Notes on an antibody Fv and its target, a DUF1840 domain-containing protein from Paraferrimonas

Target sequence: MITFSSKYHADIMMFDEVGRQLLKMANLSATVPGALKPEQVLQAKQALTDGLAHLNEELDGSDEQPSIGLSTRALPLLQLMDSALANDEYVMWK
Starting binder, heavy-chain variable domain then light-chain variable domain: VH: EVQLVESGGGLIQPGGSLRLSCAASGLTISSSLMHWVRQAPGKGLEWVSVLAVDGNTGYADSVKGRFTISRNNSKNTLYLQMNSLRAEDTAIYYCARSISFSLSSWGQGTLVTVSS VL: DIQMTQSPSSVSASVGDRVTITCRASQGIDDDLAWYQQKPGKAPQLLIYAADKLASGVPPRFSGSGSGTDFTLTITSLQPEDFASYYCQQYDDPISPTFGGGTKVEIK

Backbone model:
């Protein structure tokens, strides 16, 4: 299990595989434990958003594999990142 | 349209230093996973270095301690500082960016020749 | 670092032939594997990502398979434009994404 945390938001827990996939999609080193400094959160969120949009675009074709699970599982992390941006706080994971 | 343009290659003697630049347009370096990949004449691709959004870096064993990857976000430019150059560093150096999973965008490369 | 062992190092083939290239990882990398094509004098281009997914614009004669440690790139009917070098790369470790040694596909 990977747990994402930020000071003003509830913790988000994910299976290791899902958490690592999201960290990679955000263009991060994917080391666990890890952290984003407040000034890095926006860039990581942009990368994650772009990666999810790119994945969904590819699945709109003839691919039957559901990516809905990964995009849906990313929503809590994106909300936690929004909290971190609003409060100028770290995002951390272990 | 994504474009990556490498520069700074040239002829240098062993032990010398060079700094390569990669100017990017159509992408933001600070939100991208950026790479240097090299190819010696007649040889295969060798990953050299990577710079992640969280500031973490990776280096191939053959260049650790001699090469430093960095970026200037305001110029949207990636750099590779190469020190203590050796003949085996002779290669075309490519700048590349991954989207999500793989190296989807490549520059055309800049040639570095290390020779007496 | 995760080592990628690619074989064969070269293959001579004719137009219309089926060509198979293999790549083996020194440890499990799930499906975090890409294949690249490089024509002489050009930068590499992405062919396949996630082991078996074709990049945009790649003809369906290219296919990838495998997961874990053993991966295969197949060209089912070789065309003149397919004579090139092919490389696998793992990206399971995003800060050490190593390449295989390459396979040169040549005209017989």

Residues were numbered sequentially along each chain, so antibody numbers may differ from the usual schemes. Binder residues are labelled heavy-chain or light-chain; all others belong to the target.

The site was built from helices joined by a loop, Asn27 to Thr31. Arg20 and Lys24 gave one helix a positive face, Glu58 lay on another helix, and Leu55, Leu59 and Pro66 offered nonpolar surface. In the starting model, the heavy chain covered the loop with Leu33 and the second CDR, while Ile99 and Phe101 of its third CDR reached His54 and Met25. The light chain set Asp32 and Asp92 against the positive face. Both the structures and the outcomes below were computed, with each predicted complex judged at its binding interface; nothing was measured. The starting design was the first baseline.

The first step tested aspartate in place of heavy-chain Leu33, in the first CDR. This variant showed much reduced predicted binding to the target, and the baseline stayed as it was. Leu33 had packed on target Asn27; with aspartate, the model gave no trustworthy placement, so no new contacts can be read. A likely reason is that a charged side chain poorly replaced a nonpolar one at this contact.

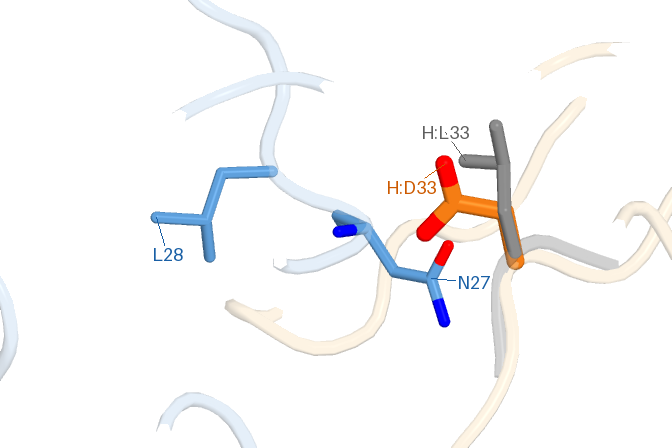
Heavy-chain Leu33 (gray) and the aspartate replacing it (orange), laid onto the earlier design's pose, with target Asn27 and Leu28 in blue. These views use one predicted model apiece and draw its polar contacts as dashes; the text follows the consensus of the predictions, so the two can differ.

The second step paired two heavy-chain substitutions, asparagine in place of Val53 in the second CDR and arginine in place of Phe101 in the third. Scoring of the pair against the target placed it, by prediction, far below the baseline, which was kept. Val53 had packed on Asn27, Leu28, Gln43 and Ala44 while its backbone bonded to the backbone of Asn27, and Phe101 had packed on Met25. The variant's pose was too uncertain to show what replaced these contacts. Both changes put polarity where a nonpolar side chain had packed, which may have hurt, but the step cannot divide the blame.

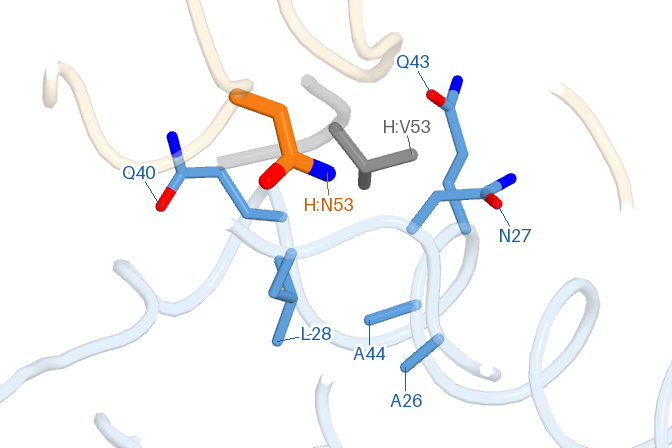
Asparagine in place of heavy-chain Val53, with target Ala26, Asn27, Leu28, Gln40, Gln43 and Ala44.

The third step put tryptophan in place of light-chain Lys53, in the second CDR. Given this substitution, the model would expect improved binding, and the variant became the new baseline. Lys53 had made no lasting contact with the target. Trp53 packed on Leu55, Leu59, Glu64 and Pro66, and the gain probably came from a broad aromatic side chain covering largely nonpolar surface.

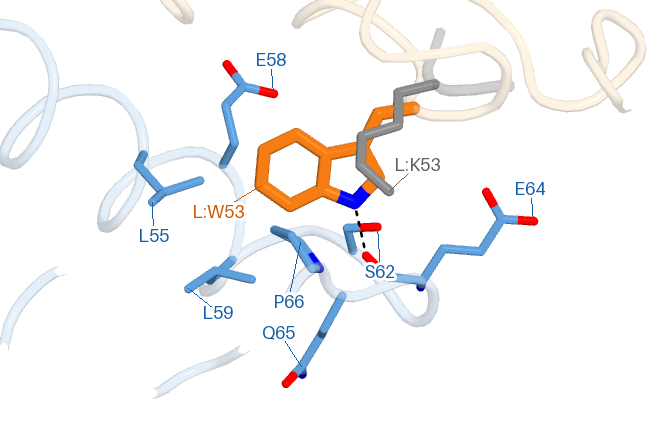
Tryptophan in place of light-chain Lys53, with target Leu55, Glu58, Leu59, Ser62, Glu64, Gln65 and Pro66.

The fourth step combined glutamate in place of heavy-chain Leu33 with glutamate in place of light-chain Asp52, in the second CDR. Together they were expected to weaken binding greatly, and the baseline did not change. Leu33 still packed on Asn27 beforehand, while Asp52 sat near Glu64, a pairing of like charges. Neither new residue could be placed reliably. Glutamate kept the negative charge at position 52 but brought a new one to position 33, which again may not have suited the nonpolar contact; the two effects were not separated.

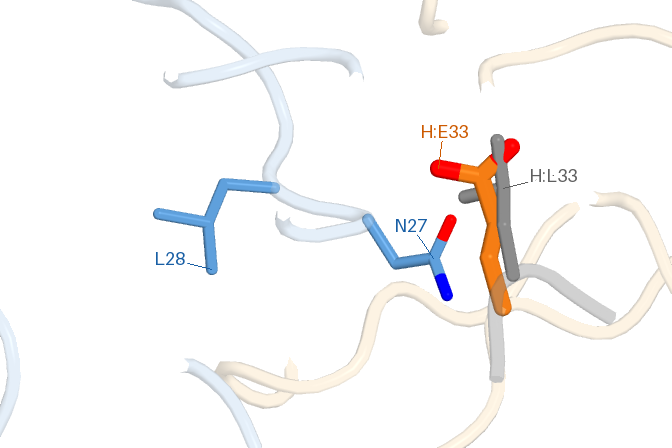
Glutamate in place of heavy-chain Leu33, laid onto the earlier design's pose, with target Asn27 and Leu28.

The fifth step joined aspartate in place of heavy-chain Gly55, in the second CDR, with tyrosine in place of light-chain Asp92, in the third. Introducing both into the binder increased its predicted affinity for the target, and the pair was carried forward. Gly55 had only grazed Gln40; Asp55 hydrogen-bonded to it, though the backbone bond from neighbouring heavy-chain Asp54 to Gln40 was lost. Asp92 had formed salt bridges with Arg20 and Lys24. Tyr92 gave those up, kept a backbone hydrogen bond to Arg20 and packed on that residue. Aromatic packing may have repaid the lost charge pairing, but this step alone could not say which substitution helped.

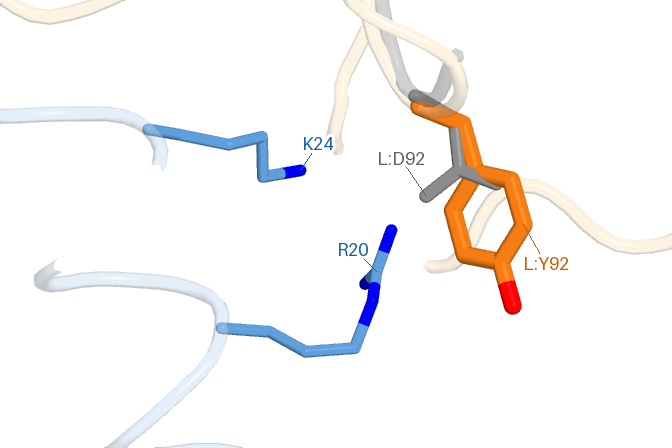
Tyrosine in place of light-chain Asp92, with target Arg20 and Lys24.

The sixth step tried leucine in place of heavy-chain Phe101 together with phenylalanine in place of light-chain Tyr92. Placed in the baseline, the pair unfavorably shifted predicted binding, so neither was kept. Phe101 had by now packed on both Lys24 and Met25; Leu101 held only Lys24, perhaps because it is smaller. Phe92 lost the packing on Arg20, and its backbone bonded to Lys24 instead. Elsewhere, the bond from heavy-chain Ser100 to the backbone of Gly51 and the backbone bond from light-chain Ser56 to Glu58 disappeared. The shares of the two substitutions remain unknown.

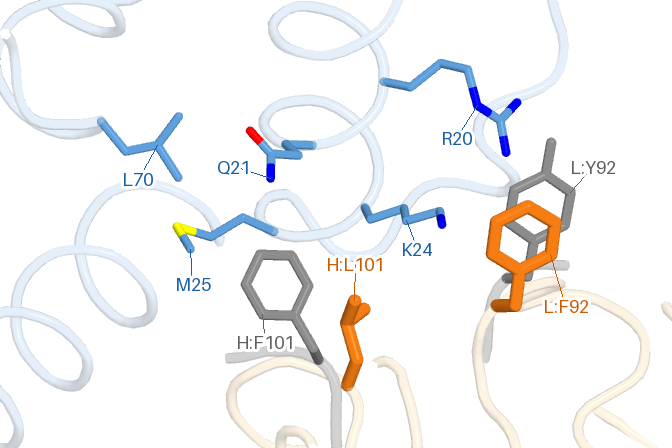
Leucine in place of heavy-chain Phe101 and phenylalanine in place of light-chain Tyr92, with target Arg20, Gln21, Lys24, Met25 and Leu70.

The seventh step placed glutamine at heavy-chain position 33, in place of leucine, and arginine in place of light-chain Ser56, in the second CDR. This variant showed much reduced predicted binding to the target, and the baseline stood. Leu33 had packed on Asn27, and Ser56 had bonded through its backbone to Glu58. No dependable pose emerged for the variant. Glutamine is uncharged but still polar, which may be why it did not replace leucine well, though arginine's part cannot be excluded.

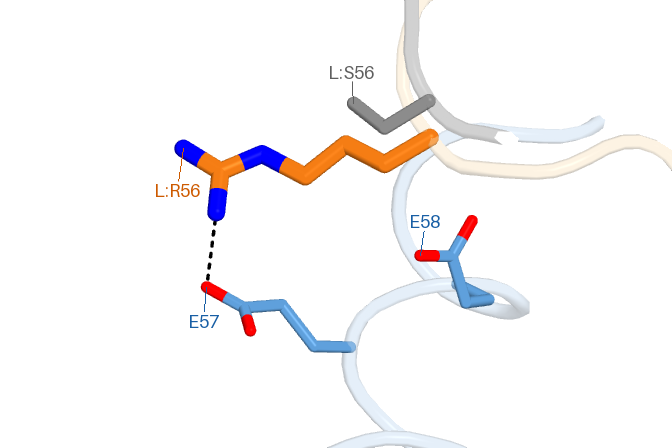
Arginine in place of light-chain Ser56, with target Glu57 and Glu58.

The eighth step combined serine in place of heavy-chain Phe101 with leucine in place of light-chain Pro94, in the third CDR. Scoring of this pair placed it, by prediction, far below the baseline, which was retained. Ser101 kept only a marginal contact with Lys24 and lost Met25, as might be expected of so small a side chain. Leu94 still packed on Lys24 but no longer on Ser29 or Ala30. A new hydrogen bond from light-chain Tyr49 to Glu58 did not make up the difference. The two losses came together and cannot be ranked.

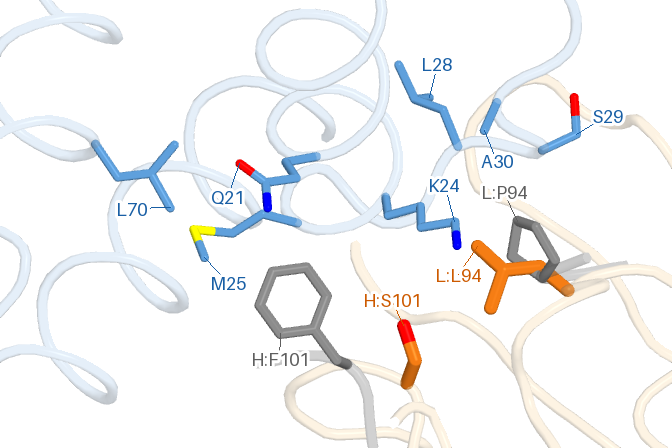
Leucine in place of light-chain Pro94 and serine in place of heavy-chain Phe101, with target Gln21, Lys24, Met25, Leu28, Ser29, Ala30 and Leu70.

The ninth step made two light-chain substitutions, glutamine in place of Asp32, in the first CDR, and aspartate in place of Tyr92. Given both, the model would expect diminished binding, and the baseline was unchanged. Gln32 exchanged a salt bridge with Lys24 for a hydrogen bond. Asp92 regained salt bridges with Arg20 and Lys24 but gave up the tyrosine's packing on Arg20. Losing the charge at position 32 may have mattered, but the pair does not isolate it.

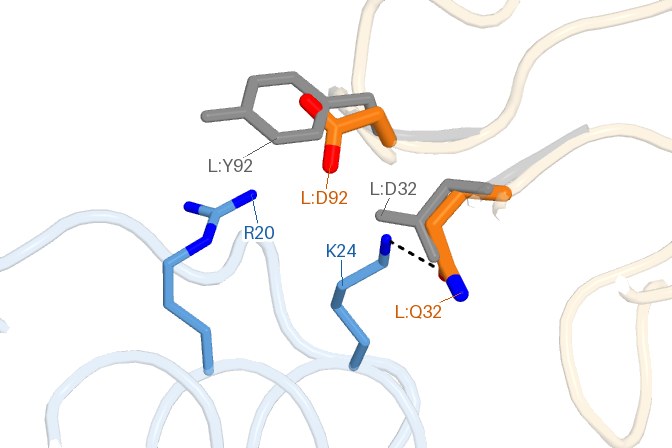
Aspartate in place of light-chain Tyr92 and glutamine in place of light-chain Asp32, with target Arg20 and Lys24.

The tenth step tested aspartate in place of light-chain Tyr92 by itself. It was expected to weaken binding, and tyrosine stayed. Asp92 formed a salt bridge with Lys24 and backbone bonds to Arg20 and Lys24, yet the packing on Arg20 was gone, as were the heavy-chain Ser100 and light-chain Ser56 bonds. With position 92 isolated, the comparison suggests that the aromatic side chain was worth more here than the recovered charge pairing. It also supports tyrosine as a contributor to the fifth step's gain.

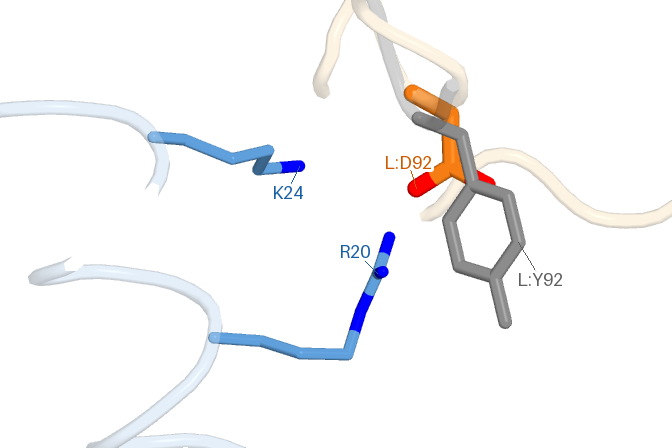
Aspartate alone in place of light-chain Tyr92, with target Arg20 and Lys24.

The eleventh step changed two residues of the light chain's third CDR, with serine in place of Tyr91 and leucine in place of Ile95. Introducing them decreased the binder's predicted affinity for the target, and the baseline held. Tyr91 had only brushed Lys24, whereas Ser91 gained a backbone bond to it, and Leu95 packed on Ser29 just as Ile95 had. These contacts do not explain the decline.

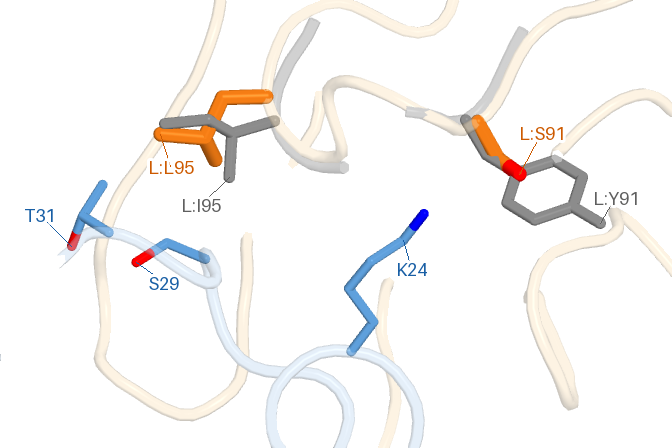
Leucine in place of light-chain Ile95 and serine in place of light-chain Tyr91, with target Lys24, Ser29 and Thr31.

The twelfth step returned lysine to light-chain position 53, in place of tryptophan. Placed in the baseline, it shifted predicted binding strongly in the unfavorable direction, so Trp53 remained. The tryptophan had packed on Leu59, Gln65 and Pro66; Lys53 made no stable contact, and the Ser56 backbone bond to Glu58 also vanished. Lysine's charged end probably suited this largely nonpolar patch less well than an aromatic ring.

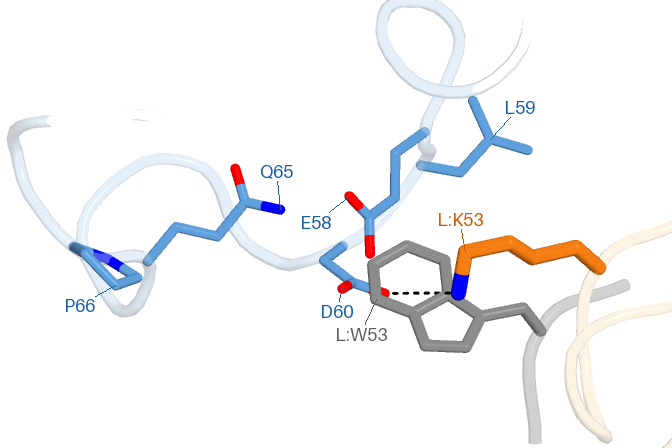
Lysine in place of light-chain Trp53, with target Glu58, Leu59, Asp60, Gln65 and Pro66.

The thirteenth step joined phenylalanine in place of heavy-chain Leu33 with tryptophan in place of light-chain Leu54, in the second CDR. This variant showed much reduced predicted binding to the target, and the baseline was kept. Leu33 had packed on Asn27, while Leu54 had touched Glu58 only lightly. The model could not settle the variant's pose. Phenylalanine is nonpolar, so polarity cannot be the objection here; its larger size may be, but the tryptophan was equally untested alone.

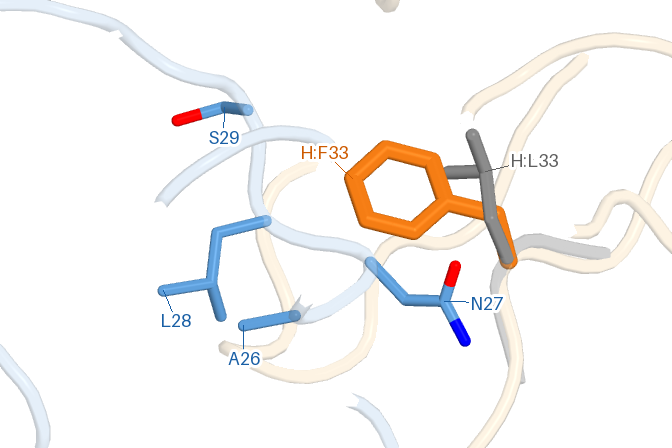
Phenylalanine in place of heavy-chain Leu33, laid onto the earlier design's pose, with target Ala26, Asn27, Leu28 and Ser29.

The fourteenth step put proline in place of light-chain Asp32. Scoring placed this variant, by prediction, far below the baseline, and aspartate stayed. Asp32 had formed a salt bridge with Lys24; uncharged Pro32 could not, and it made no steady contact of its own. The bonds from heavy-chain Ser100 and light-chain Ser56 were lost as well. Loss of the charge pairing is the likeliest reason.

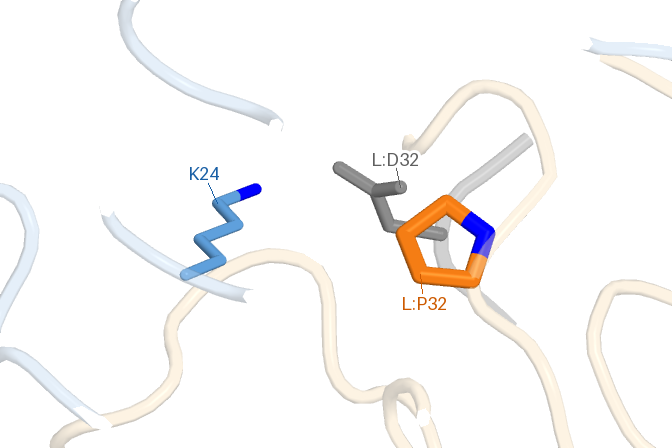
Proline in place of light-chain Asp32, with target Lys24.

The fifteenth step put histidine in place of heavy-chain Ile99, in the third CDR. Given this substitution, the model would expect binding that is essentially unaltered, and the baseline was not replaced. His99 packed on His54 as Ile99 had, which fits the level result. Light-chain Tyr91 gained a backbone bond to Lys24 without a clear benefit.

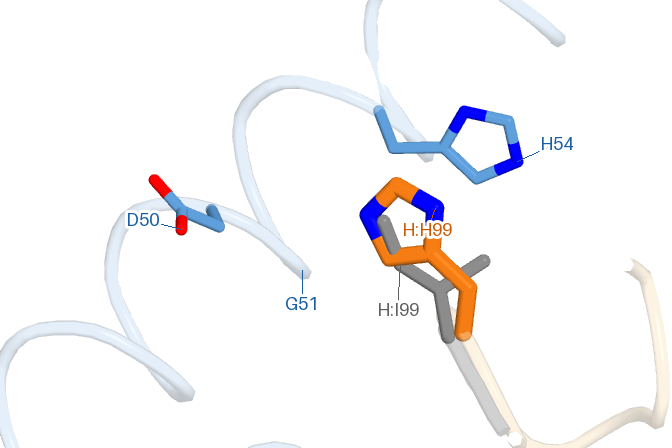
Histidine in place of heavy-chain Ile99, with target Asp50, Gly51 and His54.

The best design overall was therefore the one from the fifth step, carrying light-chain Trp53, heavy-chain Asp55 and light-chain Tyr92. It was predicted to bind far better than the starting design, with moderate confidence in its modelled interface.

Best design, heavy-chain variable domain then light-chain variable domain: VH: EVQLVESGGGLIQPGGSLRLSCAASGLTISSSLMHWVRQAPGKGLEWVSVLAVDDNTGYADSVKGRFTISRNNSKNTLYLQMNSLRAEDTAIYYCARSISFSLSSWGQGTLVTVSS VL: DIQMTQSPSSVSASVGDRVTITCRASQGIDDDLAWYQQKPGKAPQLLIYAADWLASGVPPRFSGSGSGTDFTLTITSLQPEDFASYYCQQYYDPISPTFGGGTKVEIK

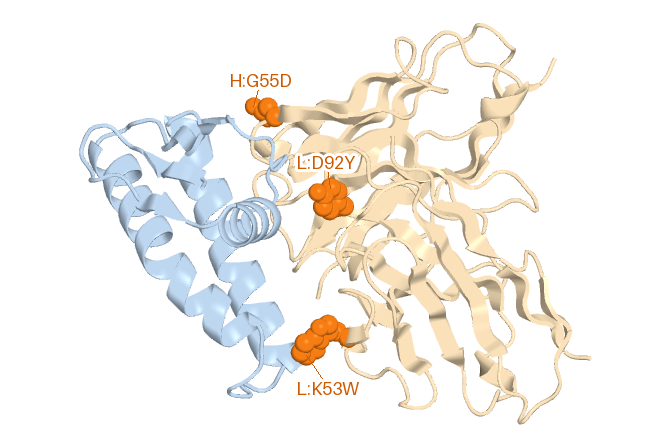
The whole complex, with the target in pale blue, the binder in pale orange, and the side chains that differ from the start as orange spheres.

For this target, the predictions favor a large aromatic side chain at light-chain position 53, over Leu59 and Pro66; this is the best-supported lesson, since tryptophan helped when added and lysine hurt when restored. At light-chain position 92 they favor tyrosine, packed on Arg20, over aspartate. Phenylalanine there also did worse, but only alongside another change. Light-chain position 32 should keep its negative charge facing Lys24: proline alone was costly, and glutamine fared poorly in a pair.

On the heavy chain, the predictions favor leucine at position 33, against Asn27. Aspartate failed there alone, and glutamate, glutamine and phenylalanine failed in company, so both polar and larger replacements look risky. Phenylalanine at position 101, near Lys24 and Met25, seems worth keeping, as does valine at position 53 on the loop, though their replacements were tried only in pairs. Aspartate at position 55, bonded to Gln40, belongs to the best design, but its own value was never isolated. Position 99 appears more tolerant, accepting isoleucine or histidine against His54. Above all, the predictions advise against giving up nonpolar or aromatic packing merely to gain a charge: at light-chain position 92, a restored salt bridge did not repay the loss.